Changing a minibinder against PyrR, one side chain at a time

An arginine on a helix of the target is the landmark of this site, meeting both acidic and aromatic side chains of the starting binder. The target is bifunctional protein PyrR from a Myxococcales bacterium, possibly one domain of it, and the minibinder has 91 residues. All structures and binding effects here are computed, not measured in a laboratory.

Target sequence: MQLVNERILIDATALGRVVRRMAVETIEKSEGLDNLVLVGIHTGGVHLCERIANAIEEVEGERPNSGRIDITLYRDDAFLGLPRPVIGETRIPNDSIAGKTVVLVDDVLFTGRTVRAALNALLDFGRPSKILLAVLVDRGRRELPVQADIVGYNVTTGPMHVVEAELKESGGTDQVVLYKRRTDAQEGGA

Starting binder: MSSEENAGLTPAERERRQRRNDETRRRFIDFDEFWDFMESGGAGLSDEEIVERVVEEAVRRMREKGLEVTEDDIRFIKRFARLMIRAFRKR

The predicted pose of the binder on its target:
């Protein structure tokens, strides 16, 4: 299976602006920073979450509380028969989200299954006042009734598409790219 | 419960209505247009002048869709504009 770059959805220049808009929307929807906790979903959401936190700090003059959450053990697709996966670190400020406005951050919203797992994982830390979802890209094709409150970029994708947020923190070039899968039957000589 | 419905909204009902109204108001503020305006020389204006332009455009769009513009609408748009200005100037 090979991926062919079909289109750049967000280039490096636009990404900076998108992150700042998401930061402004976060501040507004949380009504300030007093009860706000940002939580990045490991791994792609963690880097985006840090960028949003930085932007909020620049706008407001103080850094919001932030954490991260690993969802490996909450996924509905079993890892039976596989080697033990590398589990990312879960870190929640004061080990509690009780009474907080939580903004859950991920890079790409697809089926909604990652978000469902993250919601389950969050509730181990208390009962928040509310949970909002912020994603850099909503690519559609939901399999669960999940919707983001803050969206960096909306795109409608097909079954052969893959969306990758290629941030510098993960070795990328600060682009969001729409790829299309090629089948082996369509490859010359293969 | 009938007297609450006839006399007005509970605190929780007011909060739900406020959230719904705020979501609607956000749709009339275009962050990318704001950012382009600032980059094209708009940042040279005072913050108050910039806020007035954002309000004027959002109000125009609301009226174009047949919506009445309330004091709450203007208060929200001004608050959001000030956030956008800070986001631009502190980049």
């Amino acid at each position: 299976m090979q991926l062919v770059n079909e289109r750049i959805l967000i280039d490096a220049t636009a990404l900076g602006r998108v992150v700042r808009r998401m930061a402004v929307e976060t501040i507004e929807k949380s009504e300030g920073l007093d009860n706000l906790v940002l939580v990045g979903i490991h791994t792609g959401g963690v880097h985006l979450c840090e960028r949003i936190a930085n932007a909020i700090e620049e706008v407001e003059g103080e850094r919001p509380n932030s954490g991260r959450i690993d969802i490996t053990l909450y996924r509905d697709d079993a890892f039976l028969g596989l080697p033990r996966p590398v589990i990312g670190e879960t870190r929640i400020p004061n080990d509690s989200i009780a009474g907080k406005t939580v903004v859950l951050v991920d890079d790409v919203l697809f089926t909604g299954r990652t978000v469902r797992a993250a919601l389950n994982a969050l509730l181990d830390f208390g009962r928040p006042s509310k949970i909002l979802l912020a994603v850099l890209v909503d690519r559609g094709r939901r399999e669960l009734p999940v919707q983001a409150d803050i969206v960096g970029y909306n795109v409608t994708t097909g079954p052969m598409h893959v969306v990758e947020a290629e941030l510098k923190e993960s070795g990328g070039t600060d682009q969001v790219v729409l790829y299309k899968r090629r089948t082996d039957a369509q490859e010359g000589g293969a | 419960m009938s007297s609450e419905e006839n006399a007005g909204l509970t605190p929780a009902e007011r909060e739900r209505r406020q959230r719904r109204n705020d979501e609607t108001r956000r749709r009339f503020i275009d962050f990318d247009e704001f950012w382009d305006f600032m980059e094209s020389g708009g940042a040279g204006l005072s913050d108050e002048e910039i806020v007035e332009r954002v309000v004027e455009e959002a109000v125009r769009r609301m009226r174009e869709k047949g919506l009445e513009v309330t004091e709450d609408d203007i208060r929200f748009i001004k608050r959001f504009a000030r956030l956008m200005i800070r986001a631009f100037r502190k980049r």

That arginine is R17, and the binder's second helix lies against it. The binder's fourth helix runs over the target's V24, I27 and E28 and reaches E58, V59 and E60. Each round makes one change to the running best, initially the starting binder.

The first round, D32E, lengthens a second-helix aspartate that forms a salt bridge with the target's R17. Predicted binding is greatly reduced, and no reliable pose emerges. Since the charge is the same, side-chain length probably matters here.

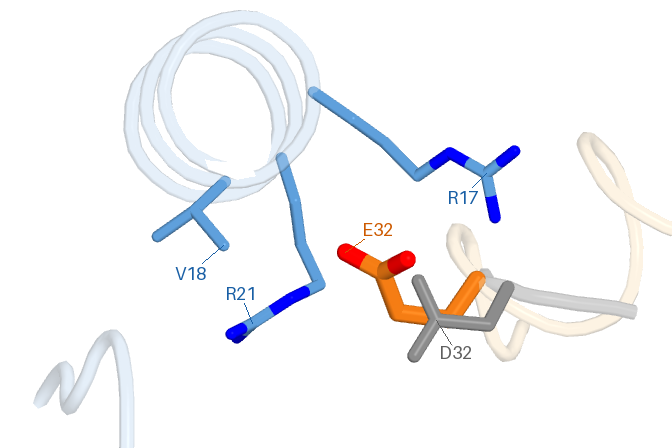
D32E near the target's R17, V18 and R21, with the variant laid onto the earlier pose, the old side chain gray, the new one orange and target residues blue. These views use one predicted model apiece and draw its polar contacts as dashes; only those that persist from model to model count as bonds in the text.

F31N replaces the neighboring phenylalanine, which rests against the target's R17 and R21. Predicted affinity rises, and the change is carried forward. The asparagine still touches R21 and hydrogen-bonds to the backbone of R17, suggesting that a small polar group suits this spot. Elsewhere, the binder's M1 and N6 gain hydrogen bonds to the target's E28 and E31, respectively, while its R26 leaves E28 and K29.

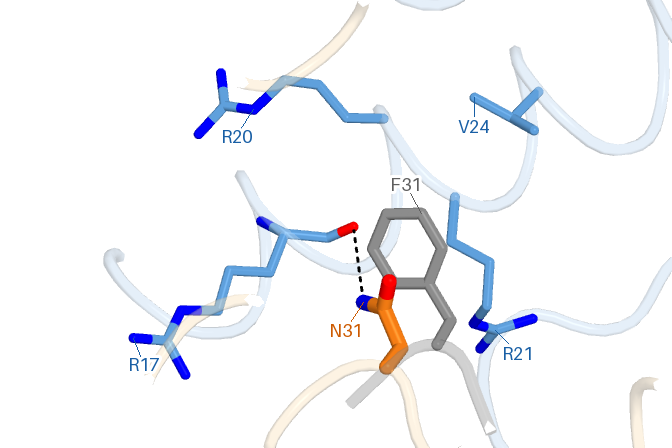
F31N with the target's R17, R20, R21 and V24.

F80Y adds a hydroxyl to a fourth-helix ring that, in the running best, lies on the target's V24, E25 and E28. Predicted binding is improved, so the tyrosine stays. It covers V24 and E28, while the binder's N31 loses its hydrogen bond to R17. A ring with a polar tip may suit a hydrophobic patch bordered by acids, though no new contact explains the gain.

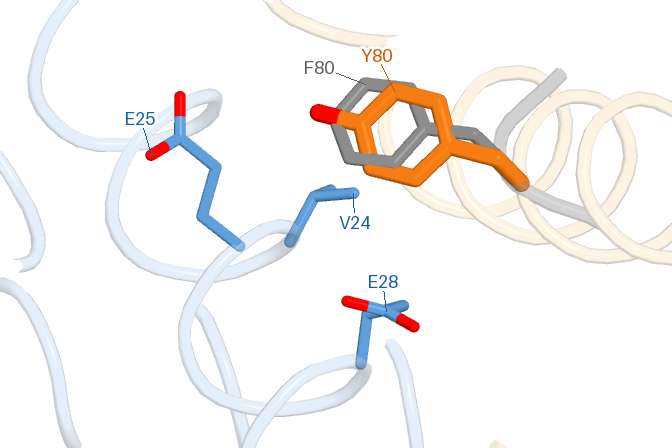
F80Y with the target's V24, E25 and E28.

One turn along, L83F puts an aromatic ring in place of a leucine nestled against the target's V24, I27 and E28. Predicted affinity falls sharply. The variant cannot be placed on the target with confidence, perhaps because the rigid ring does not fit where the leucine does.

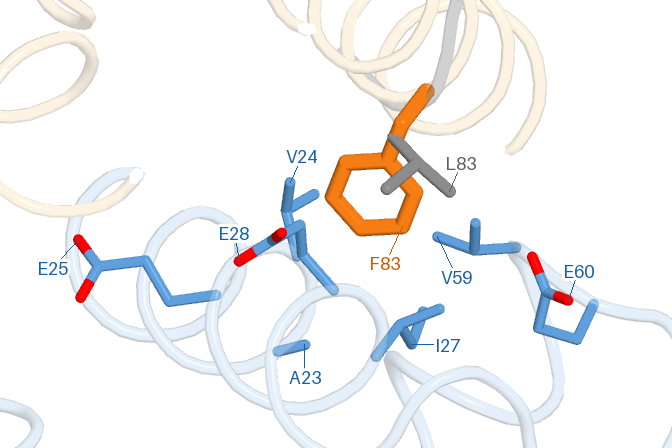
L83F laid onto the earlier pose, with target residues including V24, I27 and E28.

Y80A trims the tyrosine covering the target's V24 and E28 to a methyl group. This is expected to reduce affinity greatly. Alanine only grazes E28, the binder shifts, and its M1 and R25 lose a hydrogen bond to the target's E28 and a salt bridge to E25, respectively. The ring's bulk, shared by phenylalanine and tyrosine, seems to hold the helix in position.

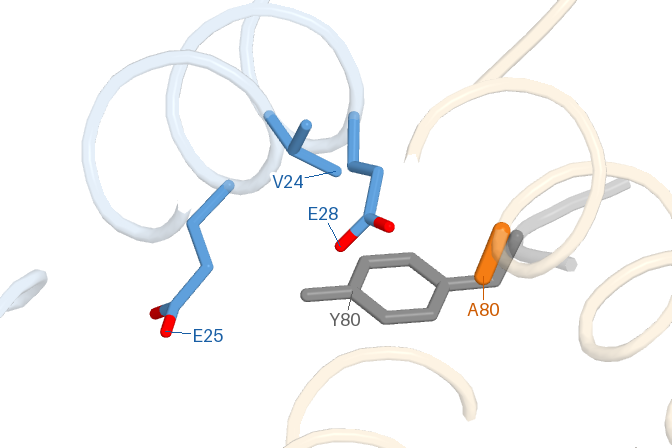
Y80A with the target's V24, E25 and E28.

R91Q changes the binder's last residue, an arginine leaning on the target's R20. Predicted binding is improved, and this variant becomes the running best. Glutamine keeps the contact, although the binder's M1 gives up a hydrogen bond to E28. The likely benefit is that a positive charge no longer sits against another positive charge.

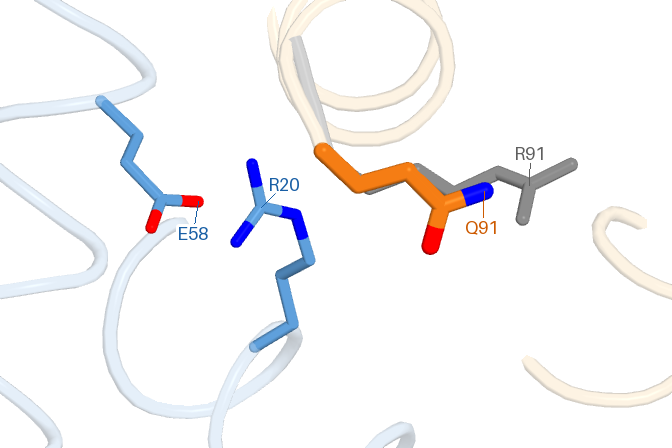
R91Q with the target's R20 and E58.

Back on the second helix, D36E extends another aspartate paired with the target's R17. Predicted affinity falls. The glutamate makes no lasting contact with the target, so the extra methylene probably carries its charge out of position.

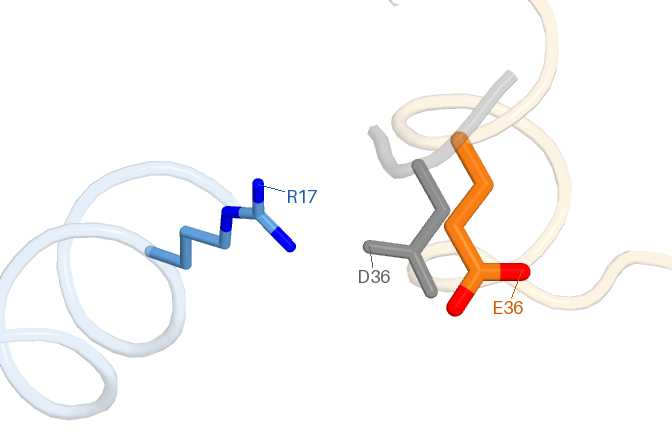
D36E with the target's R17.

On the first helix, R14S replaces an arginine that forms a salt bridge with E31, in a target loop. Predicted binding is essentially unchanged, and the running best keeps its arginine. Serine has no steady partner on the target, which suggests that this bridge contributes little, as is common for charge pairs exposed to water.

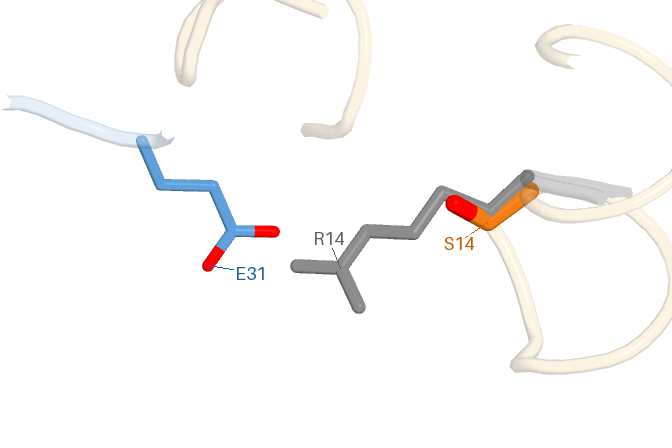
R14S with the target's E31.

E39L swaps a second-helix glutamate, also paired with the target's R17, for a hydrophobic residue. The result is a large drop in predicted affinity. Leucine makes no persistent contact, and its neighbors rearrange: the binder's D32 switches from R17 to R21, W35 leaves R17, and N31 leaves R21. The glutamate may therefore help organize this whole side of the interface.

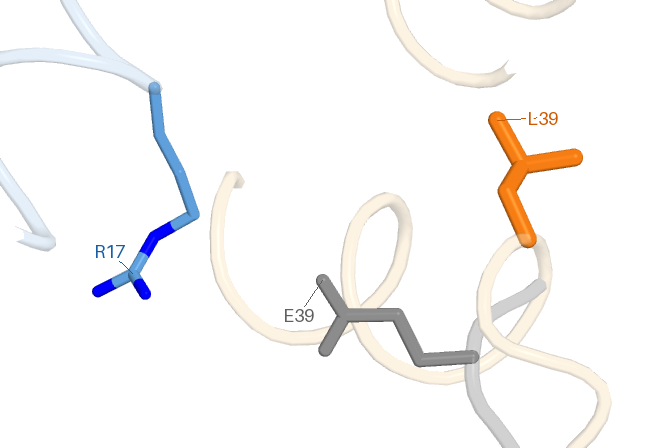
E39L with the target's R17.

L83Q places a polar amide where leucine meets the target's V24, I27 and E28. Predicted binding is much reduced. The binder adopts a different pose, with the glutamine against target residues I87 to T90 and hydrogen-bonded to G88 and T90. Those bonds belong to another site, and the original patch apparently needs something both hydrophobic and leucine-sized.

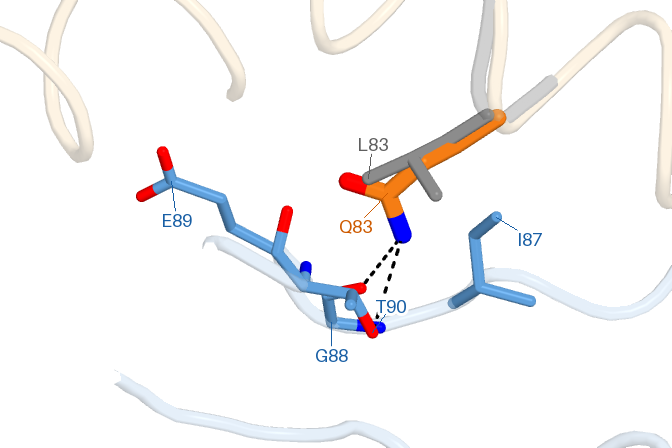
L83Q with the target's I87, G88, E89 and T90, the old binder laid onto the new pose.

E39K reverses the charge of the glutamate that pairs with the target's R17. Predicted affinity falls steeply, and no dependable pose is found. Lysine removes the attraction and would probably repel the arginine as well.

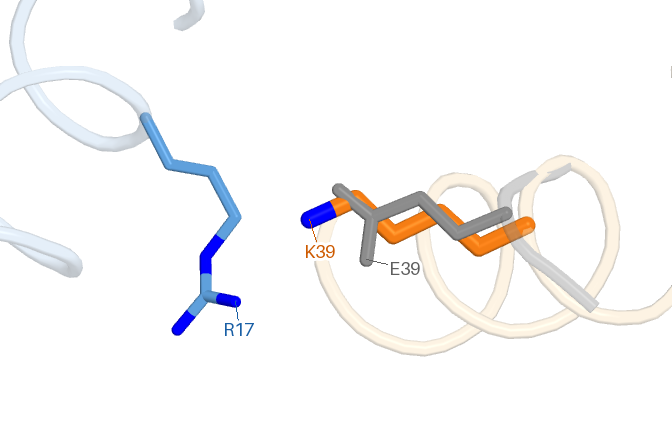
E39K with the target's R17.

R86I alters a fourth-helix arginine that lies against the target's V59, hydrogen-bonds to its backbone and forms a salt bridge with E60. The change is expected to reduce affinity. Isoleucine still touches V59 but can make neither polar interaction, and the binder's K90 also loses touch with V59. Hydrophobic contact alone seems insufficient here.

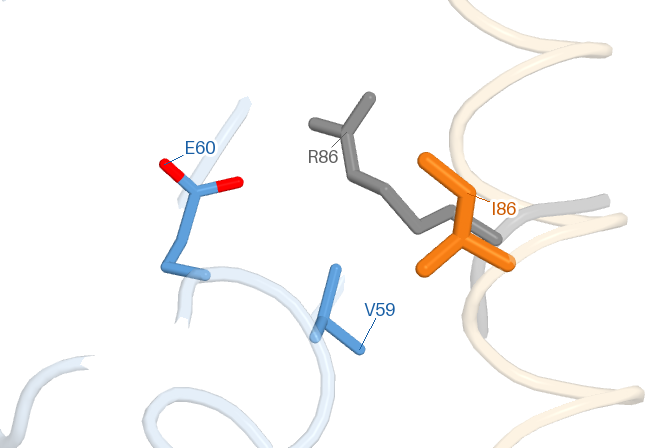
R86I with the target's V59 and E60.

K90Q substitutes a neutral amide for the lysine resting on the target's E58 and V59. Predicted binding is reduced. Glutamine reaches only E58. The lysine's length, and perhaps its positive charge beside an acidic stretch, probably accounts for the difference.

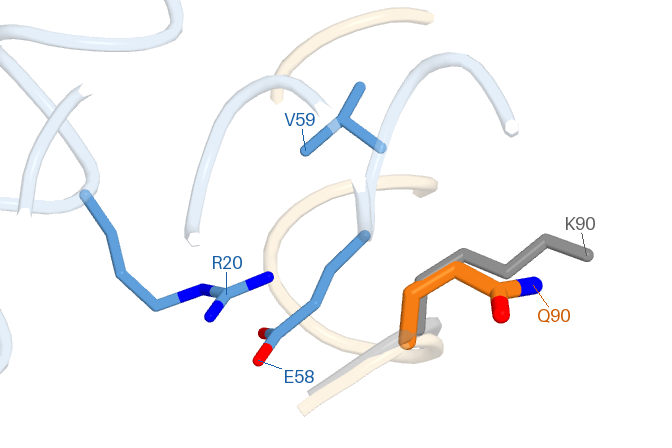
K90Q with the target's R20, E58 and V59.

E39R puts an arginine in place of the glutamate bridging to the target's R17. Predicted affinity falls by a wide margin, and the binder's placement becomes uncertain. Leucine, lysine and arginine all lack the negative charge, making its loss the simplest shared explanation.

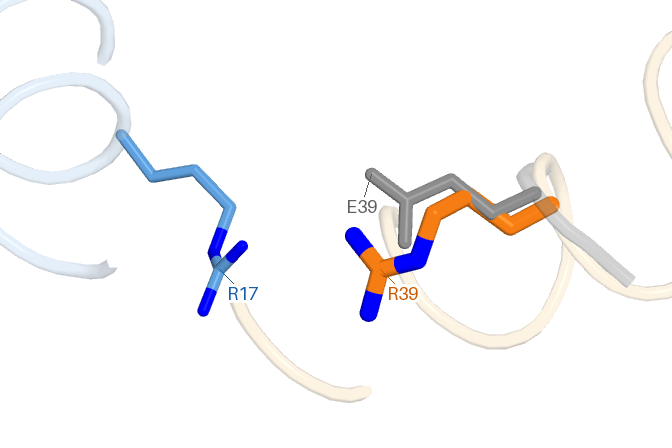
E39R with the target's R17.

W35D exchanges a second-helix tryptophan, lying against the target's R17 and R20, for a small acid. Predicted binding is reduced. The aspartate does form salt bridges with both arginines, and the binder's Q91 gains a hydrogen bond to R20 as A87 loses one. A broad aromatic face, which can stack against arginine, appears to be worth more here than added charge pairing.

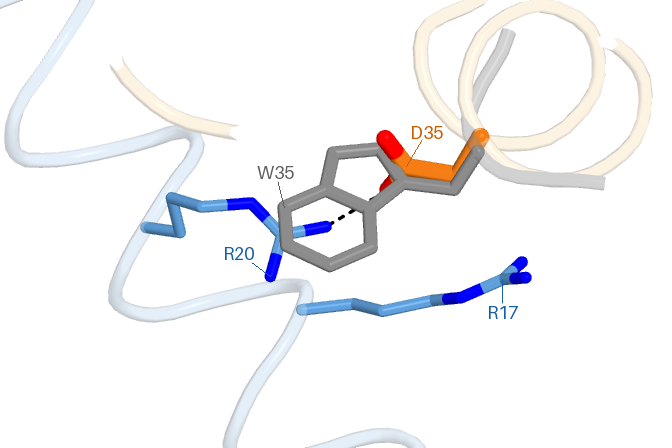
W35D with the target's R17 and R20.

N31Q adds a methylene to the asparagine touching the target's R21. A large reduction in affinity is expected. Glutamine still touches R21, so the contacts do not explain the loss. With phenylalanine also trailing asparagine, the position may simply favor a compact side chain.

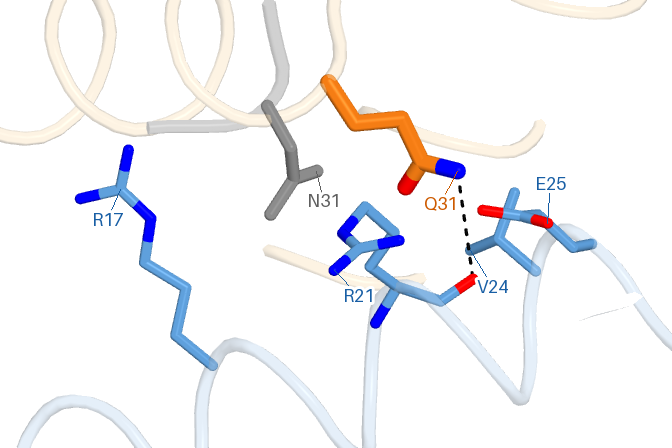
N31Q with the target's R17, R21, V24 and E25.

The best design overall carries F31N, F80Y and R91Q. Its predicted binding is greatly improved over the start, and its interface is modelled with confidence.

Final binder: MSSEENAGLTPAERERRQRRNDETRRRFIDNDEFWDFMESGGAGLSDEEIVERVVEEAVRRMREKGLEVTEDDIRFIKRYARLMIRAFRKQ

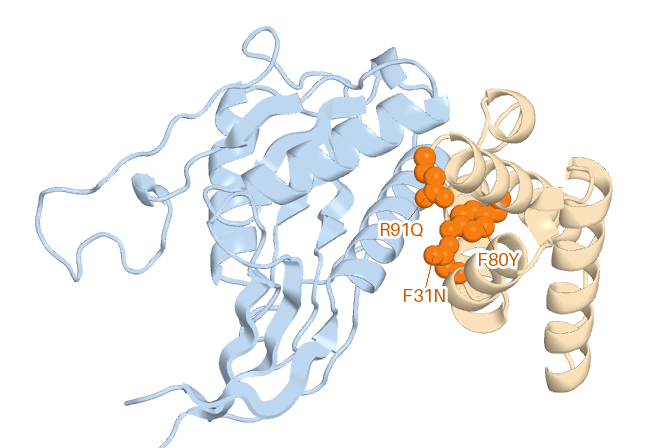
The whole final complex, with the target pale blue, the binder pale orange and side chains that differ from the start as orange spheres.

Around the target's R17, R20 and R21, the predictions favor acids of the appropriate length: aspartate at binder positions 32 and 36, and glutamate at 39. They also favor tryptophan at 35, compact asparagine at 31 and neutral glutamine at 91. Against the target's V24, I27 and E28, they favor an aromatic ring at binder position 80, preferably tyrosine, and leucine at 83. Toward E58, V59 and E60, they favor long basic side chains, arginine at 86 and lysine at 90, while the binder's R14 appears dispensable.

The same predictions argue against lengthening the side chains at 31, 32 or 36, removing the acid at 39, shrinking the ring at 80, or making 83 aromatic or polar. They also discourage giving up the tryptophan for salt bridges, since this surface seems to reward shape as well as complementary charge.